# Tuning a two-helix minibinder against a GNAT acetyltransferase

The binder in this run came to cover a patch on a GNAT-family acetyltransferase from Breoghania. That surface consisted of a long loop near the C-terminus, the strand following it, and neighbouring loops with a short helical stretch. It mixed charged side chains with prolines, aromatics and small nonpolar residues.

Target sequence: MKPIYLEQVLDFVREVDLRFGAPGSGGARANLEQDAVSLLSSLNQIQRDQLAAGMAEVRRLLRASAVRVDVEAPESADARWCMQEYFQELARRFDAGFDPAVSNPADEATLRPPNGVFVIARLDGEPVGCGALKSIRPGMGELKRMWVADRARGLGVGRRIIEALEGRARDFAISLLRLETNRNLTEALSLYRSSGYLEVPAFNDEPYAHHWFEKEIG

Starting binder, 66 residues: MSKYEKLKEKKNKYNDKWVKKQLKLKRSDDPNDPKLIKQAEEAKEKWEKAKEEAIKEYEKEKKENR

Folding the sequences together gives this model.
Amino acid sequence: MKPIYLEQVLDFVREVDLRFGAPGSGGARANLEQDAVSLLSSLNQIQRDQLAAGMAEVRRLLRASAVRVDVEAPESADARWCMQEYFQELARRFDAGFDPAVSNPADEATLRPPNGVFVIARLDGEPVGCGALKSIRPGMGELKRMWVADRARGLGVGRRIIEALEGRARDFAISLLRLETNRNLTEALSLYRSSGYLEVPAFNDEPYAHHWFEKEIG
Amino acid sequence: MSKYEKLKEKKNKYNDKWVKKQLKLKRSDDPNDPKLIKQAEEAKEKWEKAKEEAIKEYEKEKKENR
């Protein structure tokens, strides 16, 4: 029996205990490893693969439900860390790298009320994504700084951040949201399209952008 | 490929050229070099012209769409 099956059972049980409250102190069961080995020993290889796939999907959904998106000061340690990760991803993925001085300026002071908002997504207290809303003029906002950590992919973090920012935009009486992105950020392109954003011609002069989007939010 | 989509690709190619000229200027020993500044400005003008052309075609095709 491959050791990966045991690890998957243990990870699954620990995830369930984390979300629903563990029996006993320390969050672990006294005989967990022994019980997991016993359970797996009664299954053939096909059944073990089916069990592993089922546990992985349930674990993914439980982790997705635990993601929290909160408003955050853009100067906080976690916000600065998310911003560093965002810029490092741009530098790695853009064809010519990324230099903030070449990009249109983004004033972090505008990413707080009343001129905007910055949000952080967290899983188990750890930041796993961020995004920002900037008010451009009455009724119009722009999404910026959208980033999701690799380890949190598949959990719907990007969608949760967009939903949070759209909700905040409505609180600011914003009915039109716009954004731009680079052709190499393919995950972001997919996210915006599946979130109801429509591609439009360029509405700004951002040198690194190749796609511009907008969405009317009611 | 539609006429708008061809014009958008042209715009994106000029956009990439403009980014390269901006980086050349910023990485130079003299960030006020008038030759490098002029090259960056010329690249921006070509990009802006291509963007305007693509926007006009988008609006034309949008109006013709029924």

All structures and changes in binding here were calculated from modelled interfaces, and none was measured. Each candidate was built on and compared with the template, meaning the best design up to that point. The first template was the starting binder, which had no reliable placement on the target. Substitutions always refer to the binder.

## 1. Asp16→Ser/Ile55→Trp/Tyr58→Leu

Predicted binding was weaker with Asp16→Ser/Ile55→Trp/Tyr58→Leu. The candidate removed a charge from the first helix and reshuffled hydrophobic bulk on the second. Neither version docked convincingly, so contacts could not explain the drop.

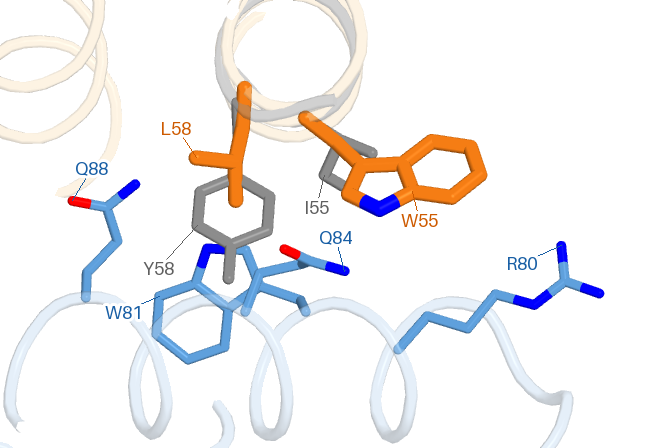
Ile55→Trp and Tyr58→Leu near target Arg80, Trp81, Gln84 and Gln88, with the old binder laid onto the new pose (old side chains gray, new ones orange, target residues blue). Here and below, any dashes link polar atoms that lie close in one sampled model; the discussion ignores those that don't recur across predictions.

## 2. Asn12→His

Asn12→His came out behind in the prediction. A small amide on the first helix became a larger ring, but the binder's position remained too uncertain to say why that hurt.

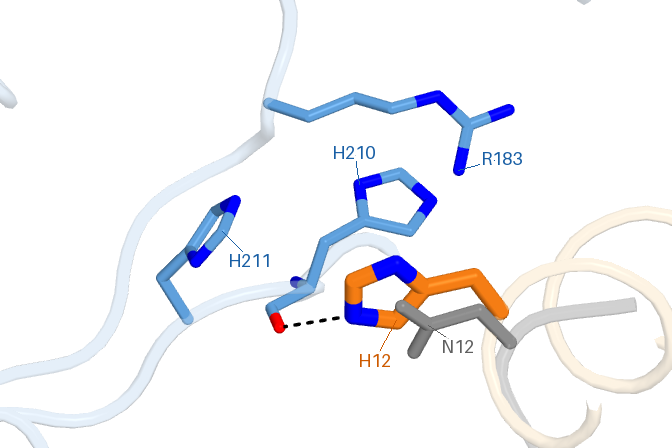
Asn12→His with target Arg183, His210 and His211.

## 3. Trp47→Phe

Trp47→Phe left predicted binding about the same. The smaller aromatic on the second helix did not settle the binder onto the target, and the template was kept.

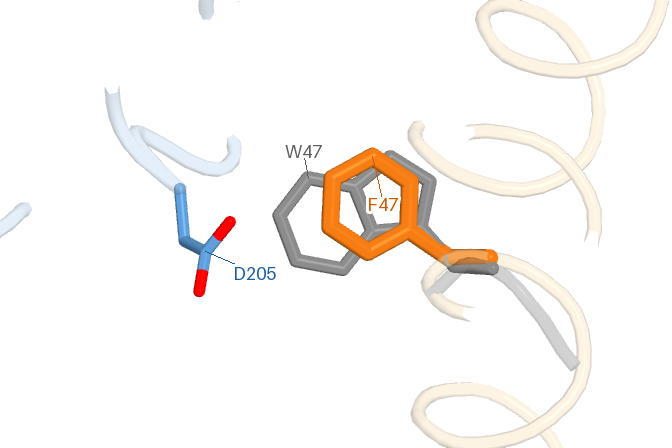
Trp47→Phe beside target Asp205.

## 4. Lys8→Met

With Lys8→Met, predicted binding was weaker. This first-helix site kept a long side chain and lost its positive charge, with no dependable contacts to interpret before or after.

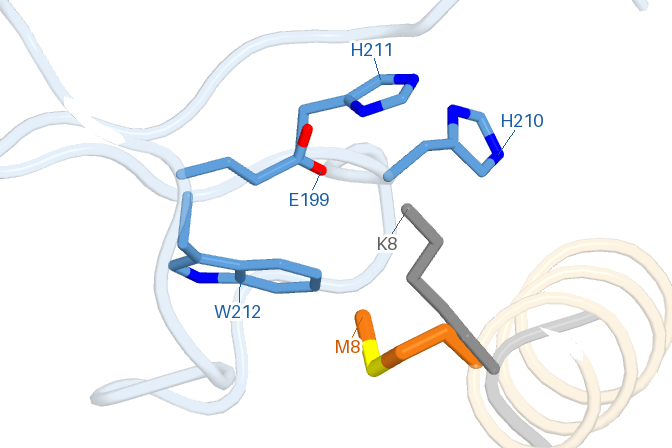
Lys8→Met with target Glu199, His210, His211 and Trp212.

## 5. Asp16→Lys

The charge reversal Asp16→Lys finished behind in the prediction. Docking was again unresolved, leaving the cause open, and the starting binder remained the template.

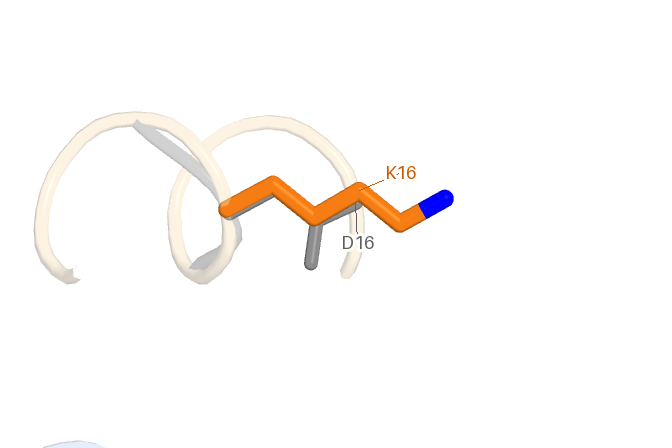
Asp16→Lys, with the old binder laid onto the new pose and no target residue near enough to draw.

## 6. Asn15→Ser/Trp47→Arg/Lys51→Thr

Asn15→Ser/Trp47→Arg/Lys51→Thr came out ahead in the prediction and became the template. The binder now had a well-defined placement. Its Arg47 lay against target Asp205 and hydrogen-bonded to the backbone of Asp205 and Glu206. Binder Ser15 grazed target Pro207, and Thr51 lightly brushed target Ala202.

An arginine plausibly suited this acidic loop better than tryptophan, offering a positive charge and several hydrogen-bond donors. Still, the three substitutions arrived together, so none could claim the gain.

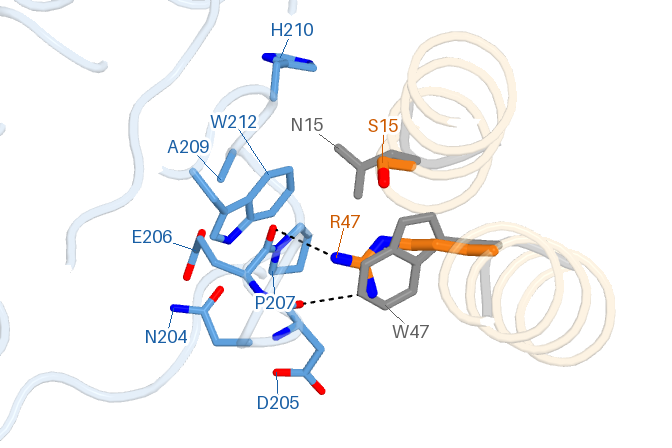
Trp47→Arg and Asn15→Ser along target Asn204, Asp205, Glu206 and Pro207.

## 7. Asp16→Glu

Predicted binding was much weaker after Asp16→Glu. In the template, binder Asp16 formed a salt bridge with target Arg183 and a hydrogen bond with target His210. With glutamate, the whole placement became uncertain. Since the charge was unchanged, the likely problem was reach: one extra methylene could have pushed the carboxylate out of line with both partners.

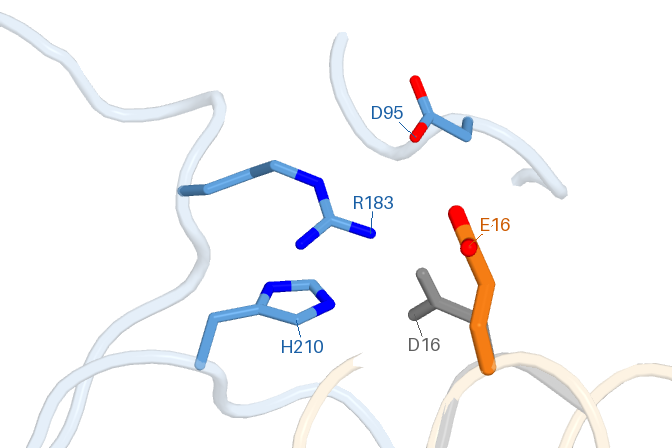
Asp16→Glu laid onto the template's pose, near target Asp95, Arg183 and His210.

## 8. Lys26→Arg/Tyr58→Arg

Lys26→Arg/Tyr58→Arg fell behind in the prediction. Binder Lys26 had rested against target Asp99 and formed a salt bridge with it, while Tyr58 had covered target Pro201. The candidate had no trustworthy docking. Arginine preserved the charge at position 26 but gave up the ring at 58, and either change could have been responsible.

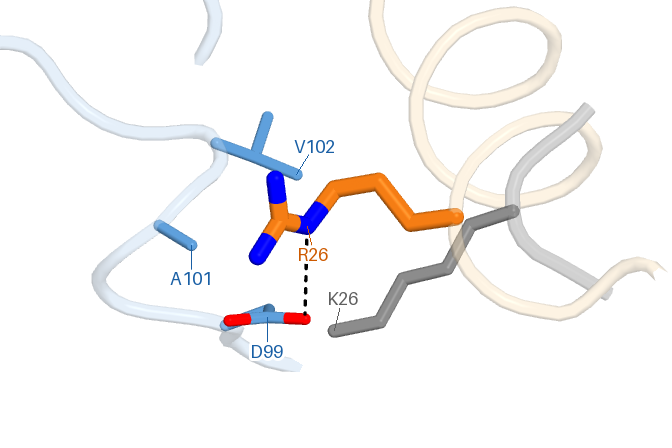
Lys26→Arg beside target Asp99, Ala101 and Val102.

## 9. Tyr58→Val

Tyr58→Val made predicted binding far weaker. The tyrosine's contact with target Pro201 gave way to an ill-defined complex. Aromatic faces pack well against proline rings, and the short, branched valine probably could not supply that surface, despite being hydrophobic.

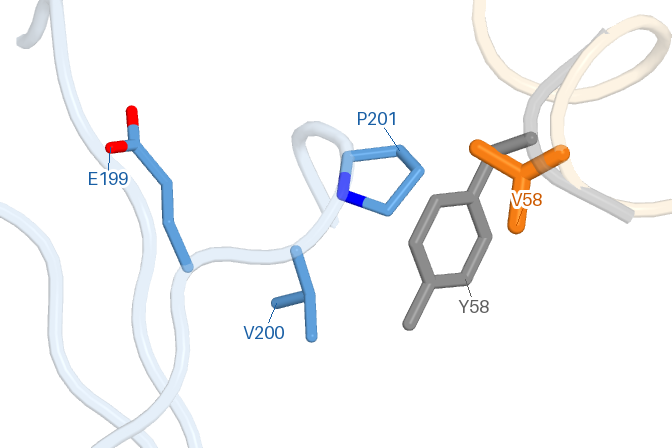
Tyr58→Val laid onto the template's pose, near target Glu199, Val200 and Pro201.

## 10. Lys11→Met/Leu23→Glu/Arg47→Tyr

The prediction put Lys11→Met/Leu23→Glu/Arg47→Tyr far behind. Binder Lys11 had leaned on target Trp212, Leu23 on target Asp99 and Val102, and Arg47 had gripped the acidic loop's backbone. No clear binding arrangement survived. Glu23 might have been repelled by Asp99, and Tyr47 lacked arginine's charge and multiple donors, but the three effects could not be separated.

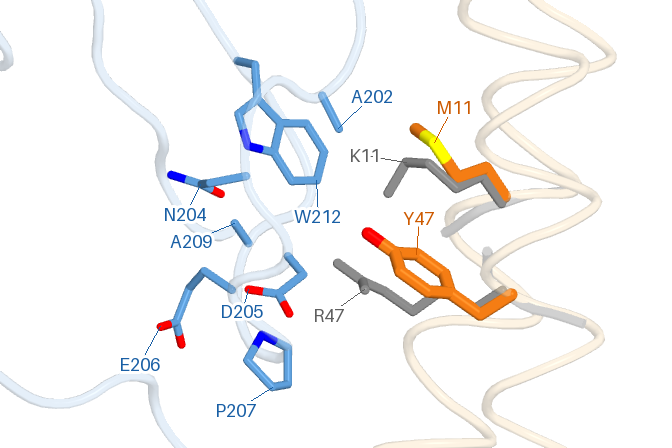
Arg47→Tyr and Lys11→Met laid onto the template's pose, near target Ala202, Asp205, Glu206 and Trp212.

## 11. Leu23→Arg/Tyr58→His

For Leu23→Arg/Tyr58→His, predicted binding was far weaker. The binder lost its defined placement, including Leu23's packing against target Asp99 and Val102 and Tyr58's against target Pro201. Both replacements were more polar, so poorer nonpolar packing was a reasonable explanation, though neither was tested alone.

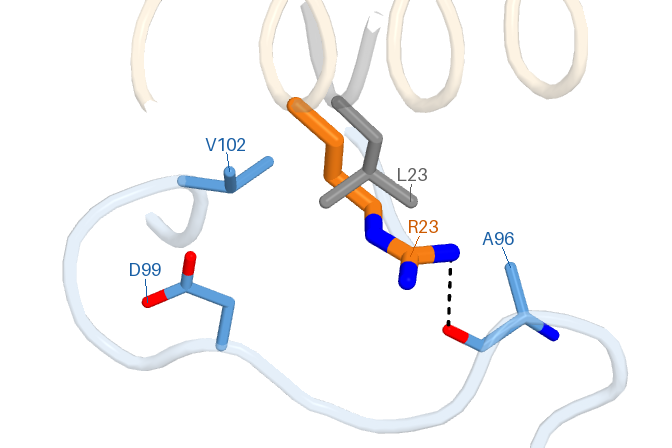
Leu23→Arg with target Ala96, Asp99 and Val102.

## 12. Lys11→Met

On its own, Lys11→Met gave much stronger predicted binding, and it was carried forward. Lysine had packed only against target Trp212, whereas methionine reached both Trp212 and Ala202. A flexible, uncharged chain probably fitted this nonpolar spot without the cost of partly burying a charge.

Other contacts shifted too. Binder Ser15 gained a hydrogen bond to the backbone of target Pro207, and Arg47 traded its backbone bonds to target Asp205 and Glu206 for one to Asn204. In hindsight, the other two substitutions in candidate 10 had apparently masked a useful one.

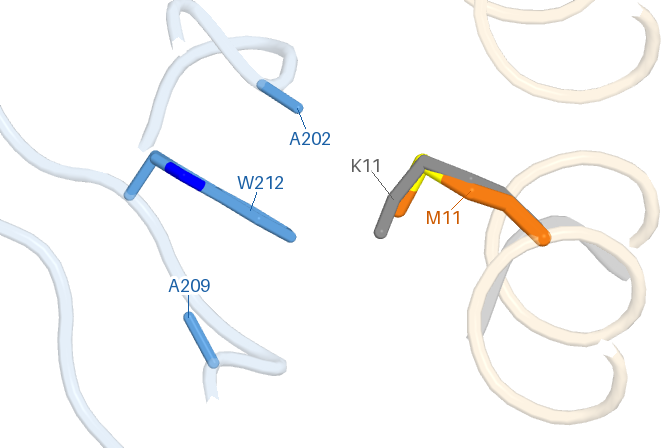
Lys11→Met with target Ala202, Ala209 and Trp212.

## 13. Glu48→Gln

Predicted binding was essentially unchanged by Glu48→Gln, so it was not adopted. Neither side chain at this second-helix position held a consistent contact with the target, which fitted the neutral result.

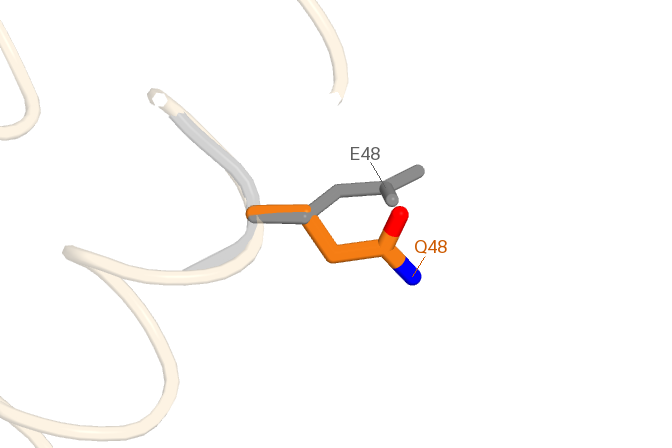
Glu48→Gln, with no target residue close enough to show.

## 14. Lys8→Leu/Arg47→Tyr

Lys8→Leu/Arg47→Tyr ended up far behind in the prediction. Binder Lys8 had made a salt bridge with target Glu199 and a hydrogen bond with His211. Arg47 had bonded to the backbone of target Asn204 and lain along Asp205. The candidate could not be placed reliably. Removing two positive charges facing acidic residues was a plausible cause, with each one's share unknown.

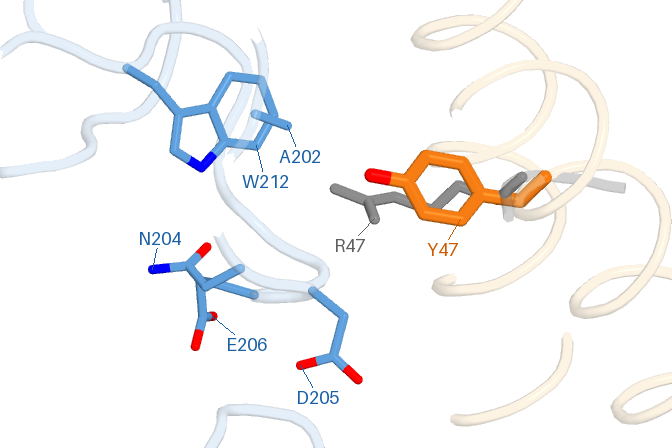
Arg47→Tyr laid onto the template's pose, near target Asn204, Asp205 and Glu206.

## 15. Glu48→Gln/Thr51→Lys

Glu48→Gln/Thr51→Lys produced stronger predicted binding, and both substitutions were kept. Where threonine had only skimmed target Ala202, the restored Lys51 packed against it and formed a salt bridge with target Asp205. Binder Gln48 now hydrogen-bonded to Asp205 as well, and Arg47 exchanged its Asn204 backbone bond for a salt bridge to the same aspartate.

Because Glu48→Gln alone had made little difference, the gain seemed to need Lys51, either by itself or together with the glutamine.

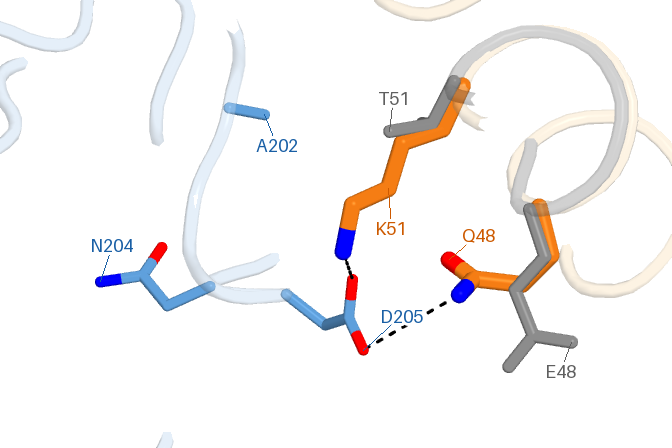
Thr51→Lys and Glu48→Gln with target Ala202, Asn204 and Asp205.

## The final design and what the target wants

Candidate 15 was the best overall, with a confidently modelled interface and far stronger predicted binding than the start. Its net changes were Lys11→Met/Asn15→Ser/Trp47→Arg/Glu48→Gln.

Final binder: MSKYEKLKEKMNKYSDKWVKKQLKLKRSDDPNDPKLIKQAEEAKEKRQKAKEEAIKEYEKEKKENR

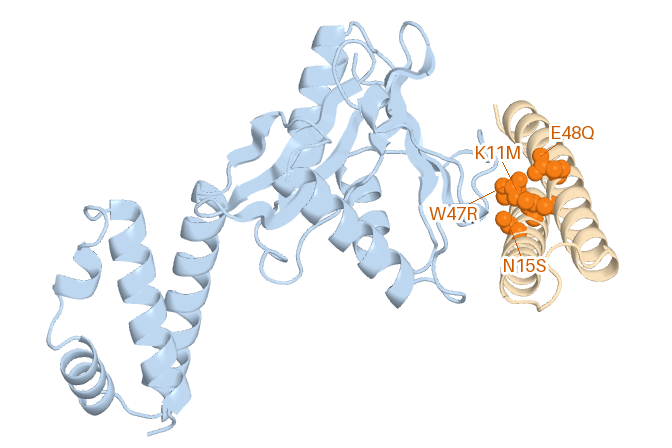
The final complex, with the target pale blue, the binder pale orange and side chains that differ from the start as orange spheres.

The predictions favored nonpolar cover for the target's rings and small hydrophobic residues. The best-supported choices were binder Met11 against target Ala202 and Trp212, and Tyr58 against Pro201. Binder Tyr4 also covered Pro201, while Trp18, Val19, Gln22 and Leu23 spread over target Pro207, Tyr208, Val102 and Ala96. Of those five, only Leu23 was ever varied.

Around this packing, the predictions favored matched polar partners. Binder Arg47, Gln48 and Lys51 converged on target Asp205, Lys8 paired with target Glu199, and Lys26 with target Asp99. The short acid Asp16 engaged target Arg183 and His210, while binder Asn12 and Ser15 bonded to the backbone of His210 and Pro207, respectively.

The predictions argued most directly against lengthening binder Asp16, shrinking Tyr58 to valine, or leaving lysine at position 11. Stripping the charge from Lys8 also fared poorly. Charged residues at 23 and tyrosine at 47 looked unfavorable too, although they were only ever tested alongside other substitutions.